# Designing an antibody Fv against a DUF6894 domain-containing protein

Our target is a DUF6894 domain-containing protein from Hyphomicrobiales: MARYFFHVMNGKADIDEDGIECADLDAVREEAIRSAGQMLSTGRQSWNGEAWRMTVCDEERTVVFSVNFSVDRHGL

We start from this Fv, with its heavy chain (HC) and light chain (LC) each numbered sequentially: VH: EVKLVESGGGLVKPGGSLKLSCAASGFTISEYAMSWVRQTADKRLEWVASIYRTGRTRYSGSVKGRFTISRDIARNILYLQMSSLRSEDTAMYYCARELEANGGLGHWGQGTLVTVSS VL: DVVVTQTPLSLPVSLGDQASISCRSSEVYDPRDEVYFIEWYLQKPGQSPKLLIYKASIRAPGVPDRFSGSGSGTDFTLKISRVEAEDLGVYYCFDGSHNSLKFGGGTKLEIK

This is the structural model for those sequences.
Amino acid sequence: MARYFFHVMNGKADIDEDGIECADLDAVREEAIRSAGQMLSTGRQSWNGEAWRMTVCDEERTVVFSVNFSVDRHGL
Amino acid sequence: EVKLVESGGGLVKPGGSLKLSCAASGFTISEYAMSWVRQTADKRLEWVASIYRTGRTRYSGSVKGRFTISRDIARNILYLQMSSLRSEDTAMYYCARELEANGGLGHWGQGTLVTVSS
Amino acid sequence: DVVVTQTPLSLPVSLGDQASISCRSSEVYDPRDEVYFIEWYLQKPGQSPKLLIYKASIRAPGVPDRFSGSGSGTDFTLKISRVEAEDLGVYYCFDGSHNSLKFGGGTKLEIK
């Protein structure tokens, strides 16, 4: 078990100071995707098509995983 | 209250060895990242080594292969075993604990002086 | 190798002045991450370093709000809005990212 910090960048940095205990990097990936999906689906009105990024750091200050969402408008 | 007390510094000849200790109280050392940081006479600071909550260790390039950071969890003591000492290793050695996970070094000891001289 | 450069090396001030200290790290941060492991420390004469700021902008507990940190990418700044006598000493920035772990050379804040 190790602790991972899930930071969110959506116009404003939301720094995770608590972290989440995860068994391995597969568990980190699952948590990152699940959490990002929940945030994007429930907070859609605050997400205005700008780049949205979750950056996951381990206890050694390594970025181990990132989730990126963006909306490209085409045509009109 | 968090307290860190370094000991084991002294005068040693080049090529010699020395083991520093850092007695910790007010917290359990296995629950935090712990580091050694040294300060040379010109007041420059250099990170030396860290041991993380998981037990993994890291070293600055200047000491890798010569120094070993370790801990005795039962006694709540952090160690720095120094070998093949050089004159440039002369410094005040500080023990430090992270403030919180991924925070900066929030707690420092008072330091112990290591002098490497002929 | 990562290099952390502080400017100025010496900063003479009068009490009550605003002070600004710069730190540049050659570490390449992904600008999208916006999590910068930049820390600021103050060392007063005869004392151990004391953490002021971590993650570039978060004040450590007990640090007065006249201290603020900012910056992104490679350039970071510590500001003191009104210098007090207790603020005199040497300031160090530290790039604590995984691939750095380097201190700047220090900035001495002293009375004019």
């Amino acid at each position: 078990m190790a602790r991972y910090f899930f930071h969110v960048m959506n116009g404003k940095a939301d720094i995770d100071e608590d972290g989440i205990e995860c068994a391995d990097l597969d568990a980190v990936r699952e948590e990152a995707i699940r959490s990002a999906g929940q945030m994007l689906s429930t907070g859609r009105q605050s997400w205005n098509g700008e780049a949205w990024r979750m950056t996951v750091c381990d206890e050694e200050r390594t970025v181990v995983f990132s989730v990126n969402f963006s909306v490209d408008r085409h045509g009109l | 209250e968090v307290k860190l007390v370094e000991s084991g510094g002294g005068l040693v000849k080049p090529g010699g060895s020395l083991k520093l200790s850092c007695a910790a109280s007010g917290f359990t050392i296995s629950e935090y990242a712990m580091s050694w940081v040294r300060q040379t006479a010109d007041k420059r600071l250099e990170w030396v080594a860290s041991i993380y909550r998981t037990g993994r260790t890291r070293y600055s390039g200047s000491v890798k292969g010569r120094f070993t950071i370790s801990r005795d969890i039962a006694r709540n003591i952090l160690y720095l075993q120094m070998s093949s000492l050089r004159s440039e290793d002369t410094a005040m050695y500080y023990c430090a604990r992270e403030l919180e996970a991924n925070g900066g070094l929030g707690h420092w000891g008072q330091g112990t002086l290591v002098t490497v001289s002929s | 190798d990562v290099v952390v450069t502080q400017t100025p090396l010496s900063l003479p001030v009068s009490l009550g002045d605003q002070a600004s200290i710069s730190c540049r790290s050659s570490e390449v941060y992904d600008p999208r991450d916006e999590v910068y492991f930049i820390e600021w420390y103050l060392q007063k004469p005869g004392q151990s370093p004391k953490l002021l700021i971590y993650k570039a902008s978060i004040r450590a507990p007990g640090v007065p709000d006249r201290f603020s940190g900012s910056g992104s990418g490679t350039d970071f700044t510590l500001k003191i809005s009104r210098v007090e006598a207790e603020d005199l000493g040497v300031y160090y920035c530290f790039d604590g990212s995984h691939n750095s772990l380097k201190f700047g050379g220090g900035t001495k804040l002293e009375i004019k």

Every structure and binding outcome here is a computer prediction rather than a measurement.

## Around target T62 and R53

Let's begin with LC H98→K. The histidine rests against target T62 and hydrogen-bonds to both T62 and the backbone of target E60. If this replacement goes ahead, the starting design is predicted to be the better binder, so it remains the current lead. Lysine only grazes target E60, R61 and T62. A flexible chain probably cannot stand in for the ring, even though HC R58 gains a salt bridge to target E60.

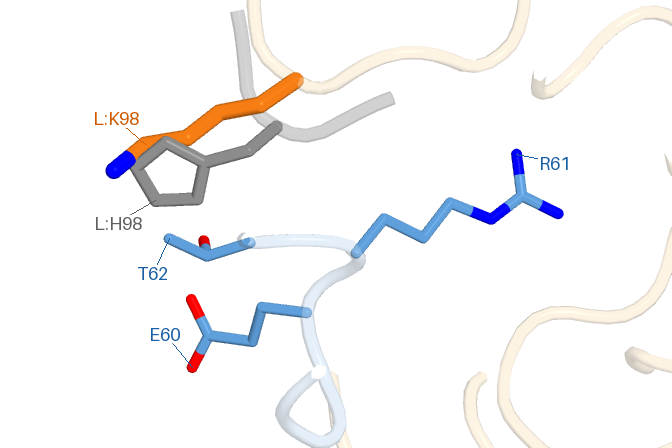
LC H98→K beside target E60, R61 and T62, with the old side chain gray, the new one orange and target residues blue. Only one of the repeated predictions is pictured each time, with dashes for its possible hydrogen bonds; the text goes by what most predictions agree on, which may be fewer bonds.

Next comes LC D30→N, at an aspartate that forms a salt bridge with target R53. Predicted affinity is flagged as down. Asparagine finds no lasting contact, and nearby LC D33 loses its hydrogen bond to target T55. Since asparagine is so close to aspartate in shape, the missing charge is the likely cause.

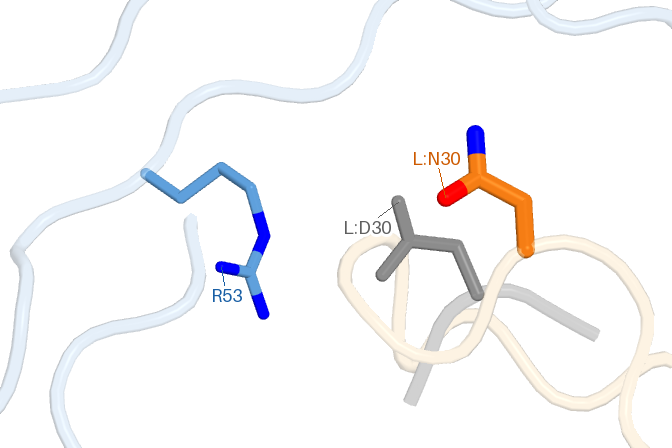
LC D30→N, shown with target R53.

LC D30→A trims that same partner of target R53 to a methyl group. The computed effect on binding is unfavorable. Alanine has no stable contact either, and LC D33 loses both its salt bridge to target R53 and its hydrogen bond to target T55. Together, these trials suggest that LC D30 also helps hold its neighbor in place.

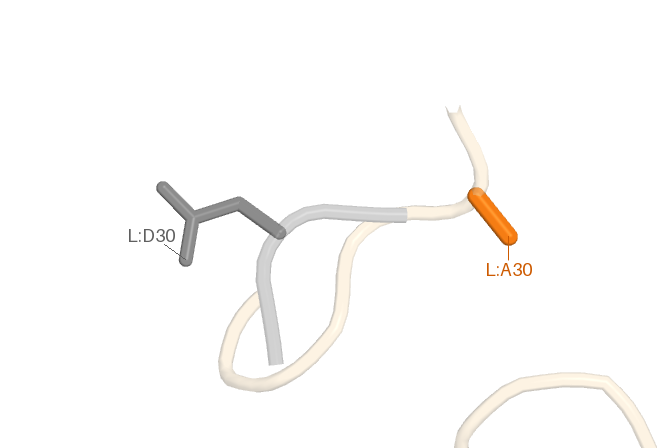
LC D30→A, with the old binder laid onto the new pose and no target residue near enough to draw.

## Target R61 and the strand faces

Now take HC G103→P, in the third heavy-chain loop. This glycine's backbone hydrogen-bonds to target R61. If you make the replacement, predicted binding goes down. Proline leans on target R61 without that bond, HC A101 and N102 leave target F5, and HC N102 meets target E17 instead. The rigid ring seems to reshape the loop.

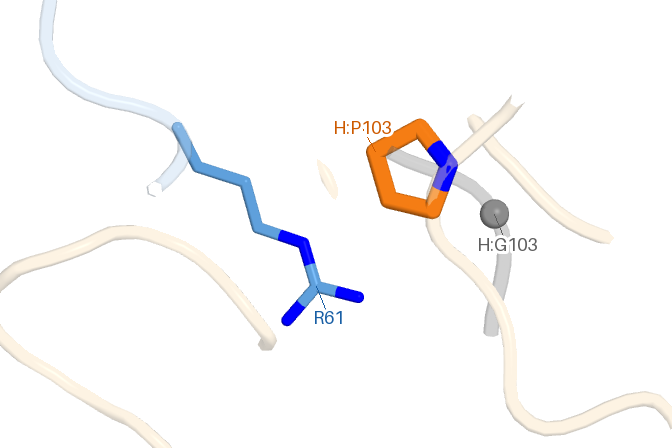
HC G103→P next to target R61.

LC V35→F enlarges a side chain that sits against target H7 and M9. If it goes ahead, we expect the current lead to be matched as a binder, so valine stays. Phenylalanine keeps both contacts and adds target I15, T55 and C57, while LC Y54 loses its hydrogen bond to target E17. There appears to be room here, but filling it brings no clear gain.

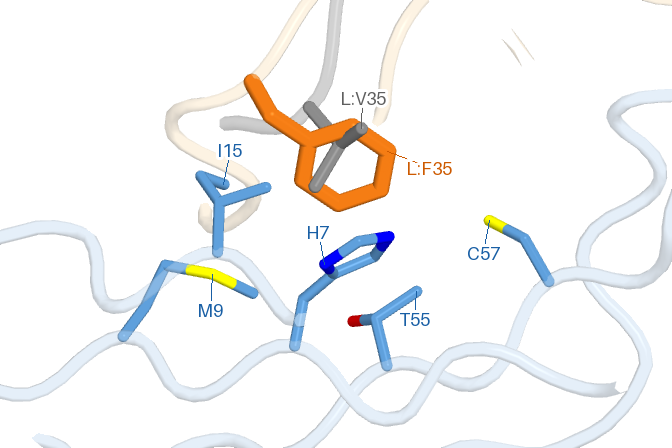
LC V35→F among target H7, M9, I15, T55 and C57.

What about HC N102→G? The asparagine lies against target F5, hydrogen-bonds to the backbone of target D58 and E59, and bonds to target R61 through its own backbone. Modelled affinity comes back flat, and we keep asparagine. Glycine merely brushes target F5 and R61, while LC Y54 settles against target E17. The contacts don't explain why so much can go at so little cost.

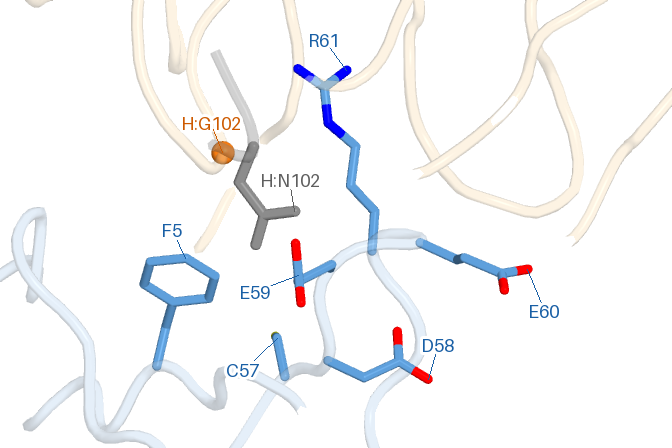
HC N102→G with target F5 and the stretch from C57 to R61.

Next door, HC A101→V adds bulk to another residue touching target F5. The predicted effect on binding is neutral, and the lead is unchanged. Valine touches target F5 and E59, but HC N102 loses its backbone bond to target R61. The gain and loss may cancel.

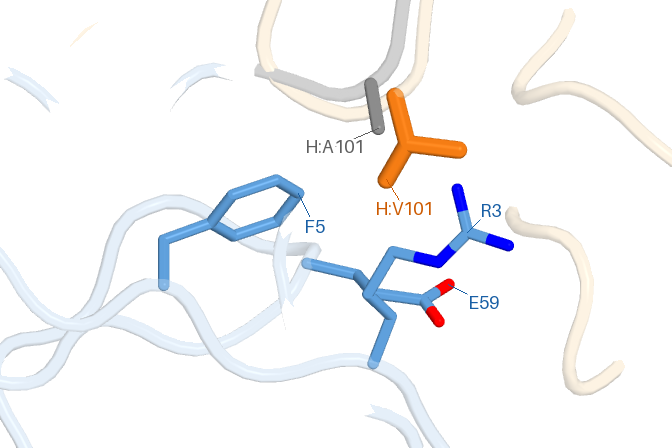
HC A101→V near target R3, F5 and E59.

With HC G103→A we return to the glycine whose backbone bonds to target R61. Make this replacement and predicted binding stays put, so we don't adopt it. The bond survives, and LC I58 gains contact with target I15. Set beside proline, alanine suggests that a side chain is acceptable here provided the backbone keeps its arrangement.

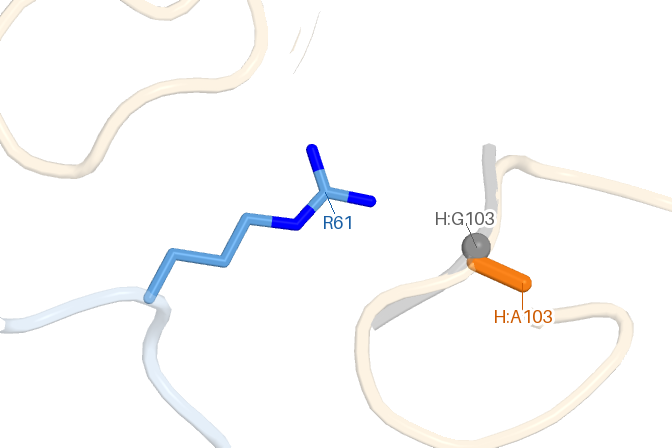
HC G103→A next to target R61.

## Around target E60 and R61

In the second heavy-chain loop, HC Y52→Q replaces a tyrosine lying against target E60. If this goes ahead, the current lead is predicted to remain the better binder. Glutamine still touches target E60, but LC H98 no longer rests on target T62. The broad ring may support this part of the target better than a slender, flexible chain can.

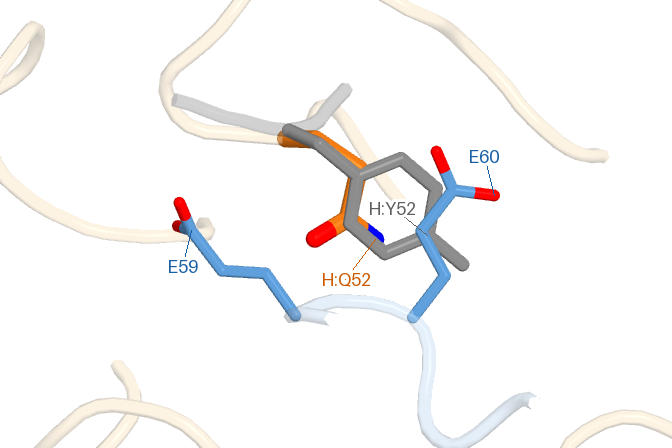
HC Y52→Q beside target E59 and E60.

LC G96→E puts an acid where glycine makes a backbone hydrogen bond to target R61. Computed affinity registers as flat, so glycine stays. Glutamate lies along target R61 and forms a salt bridge, but LC E39 loses its own bridge to that arginine, and HC N102 loses its backbone bond. We seem simply to have traded partners.

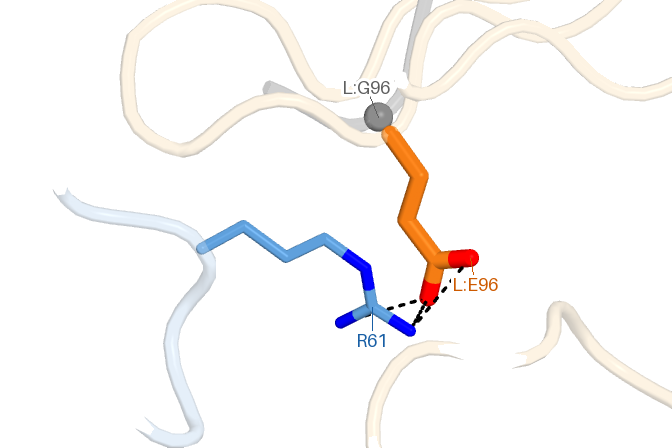
LC G96→E, shown with target R61.

Now HC Y52→R offers a positive charge where tyrosine meets the acidic target E60. The predicted effect on binding is strongly unfavorable. No reliable bound arrangement emerges, so we have no contacts to interpret. Losing the ring may hurt, as with glutamine, and another arginine near HC R53 and R56 could add repulsion, but that is conjecture.

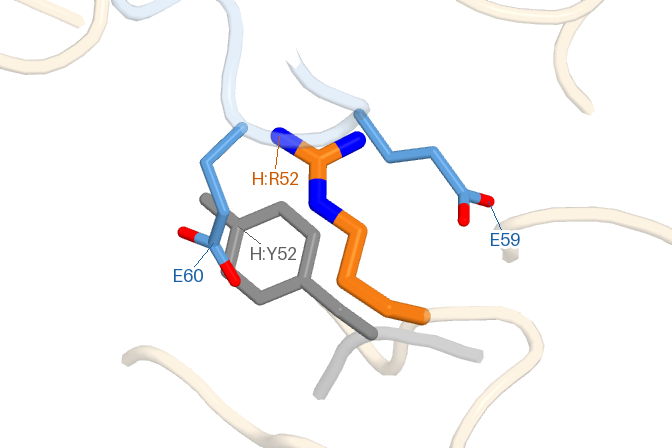
HC Y52→R with target E59 and E60.

## The target's loop from A13 to D18 and the nearby strands

HC A101→H brings a polar ring to the position where alanine touches target F5. If you make this replacement, predicted binding goes up, and this design becomes the current lead. Histidine reaches target E17 and D18 and hydrogen-bonds to the D18 backbone. HC E98 also gains a salt bridge to target R61, and LC Y54 packs against target E17. Since valine brought no gain, reach and hydrogen bonding probably matter more than bulk alone.

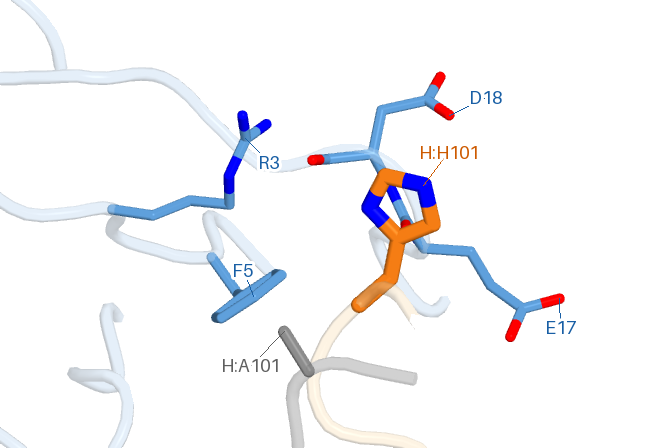
HC A101→H among target R3, F5, E17 and D18.

Carrying that histidine forward, we try LC R32→E. The binder's arginine presses against target R53, putting like charges close together. If the reversal goes ahead, we expect the current lead to be the better binder. Glutamate does form a salt bridge with target R53, but the arginine's packing is gone, and LC V35 loses contact with target I15. With LC D30 and D33 already nearby, another acid may be worth less than that packing.

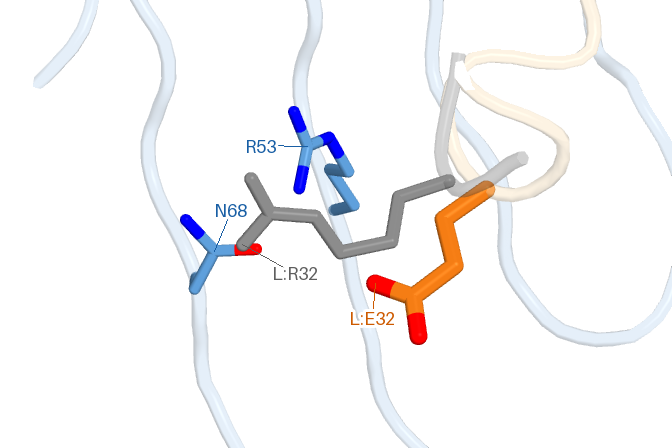
LC R32→E with target R53 and N68.

LC F37→L removes an aromatic ring that sits on target C57 and R61. Predicted affinity reads as flat, and we keep phenylalanine. Leucine scarcely reaches target R61, which also loses bonds to HC E98 and N102. New contacts may compensate: LC R32 with target N68, LC D33 with target V63, and LC Y36 with target H7.

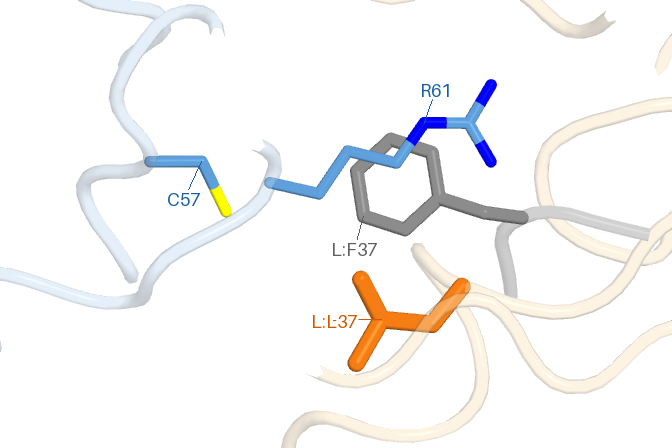
LC F37→L beside target C57 and R61.

In the same loop, LC E34→G removes a side chain resting on target M9. The computed effect on binding is favorable, so this replacement joins HC H101 in the current lead. Glycine only skims target M9, A13 and I15, and LC V35 loses contact with target M9, so the contacts don't account for the gain. Perhaps the charge was poorly suited to a nonpolar methionine, or glycine lets the loop relax.

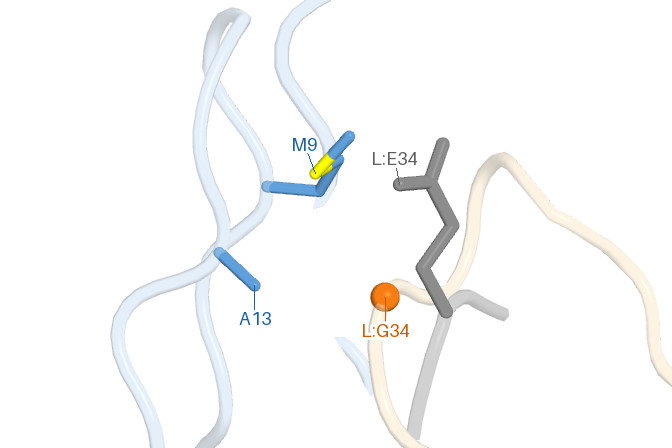
LC E34→G near target M9 and A13.

HC G104→L adds a large nonpolar side chain where glycine hardly meets target R61. Make this replacement and predicted binding goes down, so glycine stays. Leucine packs against target R61, but HC G103 loses its bond there, and HC N102 trades its contact with target F5 and bond to target E59 for contacts with target E17. That resembles the proline trial and suggests a displaced loop.

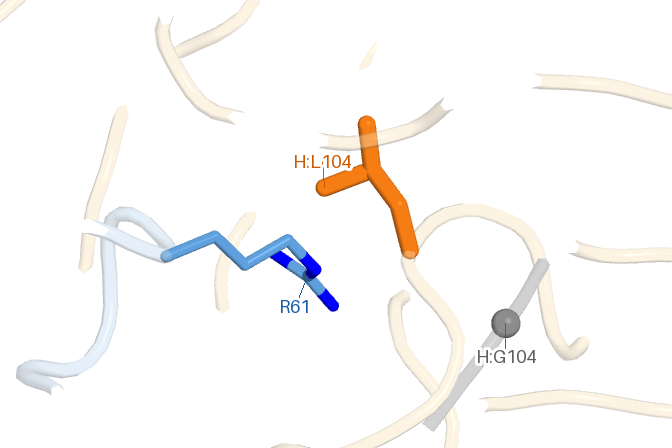
HC G104→L next to target R61.

## The interface as a whole

The best design carries HC A101→H and LC E34→G. It is predicted to bind far better than the start, with moderate confidence in the modelled interface.

Here is its sequence: VH: EVKLVESGGGLVKPGGSLKLSCAASGFTISEYAMSWVRQTADKRLEWVASIYRTGRTRYSGSVKGRFTISRDIARNILYLQMSSLRSEDTAMYYCARELEHNGGLGHWGQGTLVTVSS VL: DVVVTQTPLSLPVSLGDQASISCRSSEVYDPRDGVYFIEWYLQKPGQSPKLLIYKASIRAPGVPDRFSGSGSGTDFTLKISRVEAEDLGVYYCFDGSHNSLKFGGGTKLEIK

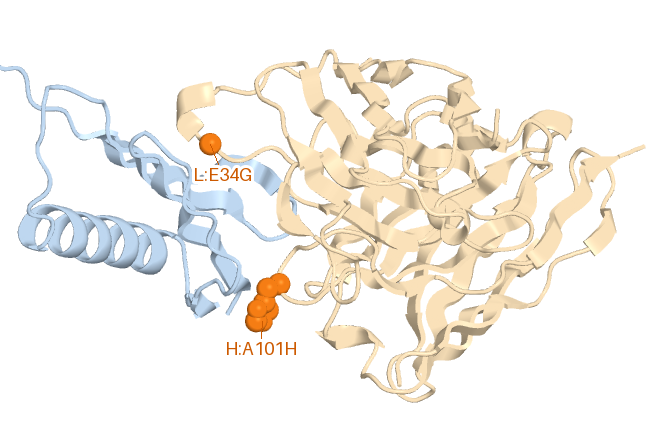
The whole final complex, with the target pale blue, the binder pale orange and the replacements HC A101→H and LC E34→G marked by orange spheres.

So what does this target want from a binder? The predictions favor complementary charges in separate patches. LC D30 and D33 pair with target R53, and LC E39 with target R61. HC R53 meets target E21 and E59, while HC R56 meets target E60. Of these binder residues, only LC D30 is tested directly, and it appears to need its charge.

They also favor rings: tyrosine at HC 52 against target E60, histidine at LC 98 bonding to target E60 and T62, and histidine at HC 101 reaching the backbone of target D18. Small residues suit other places, with glycine preferred at LC 34 and HC 104, and glycine or alanine at HC 103. HC 102 and LC 35, 37 and 96 tolerate the replacements tried without a clear gain.

The predictions argue against proline at HC 103, bulk at HC 104, neutralizing LC D30, and giving up the ring at HC 52 or LC 98. They also warn against choosing by charge alone: glutamate at LC 32 and arginine at HC 52 both look complementary to the target, yet both weaken predicted binding, the arginine by a large margin.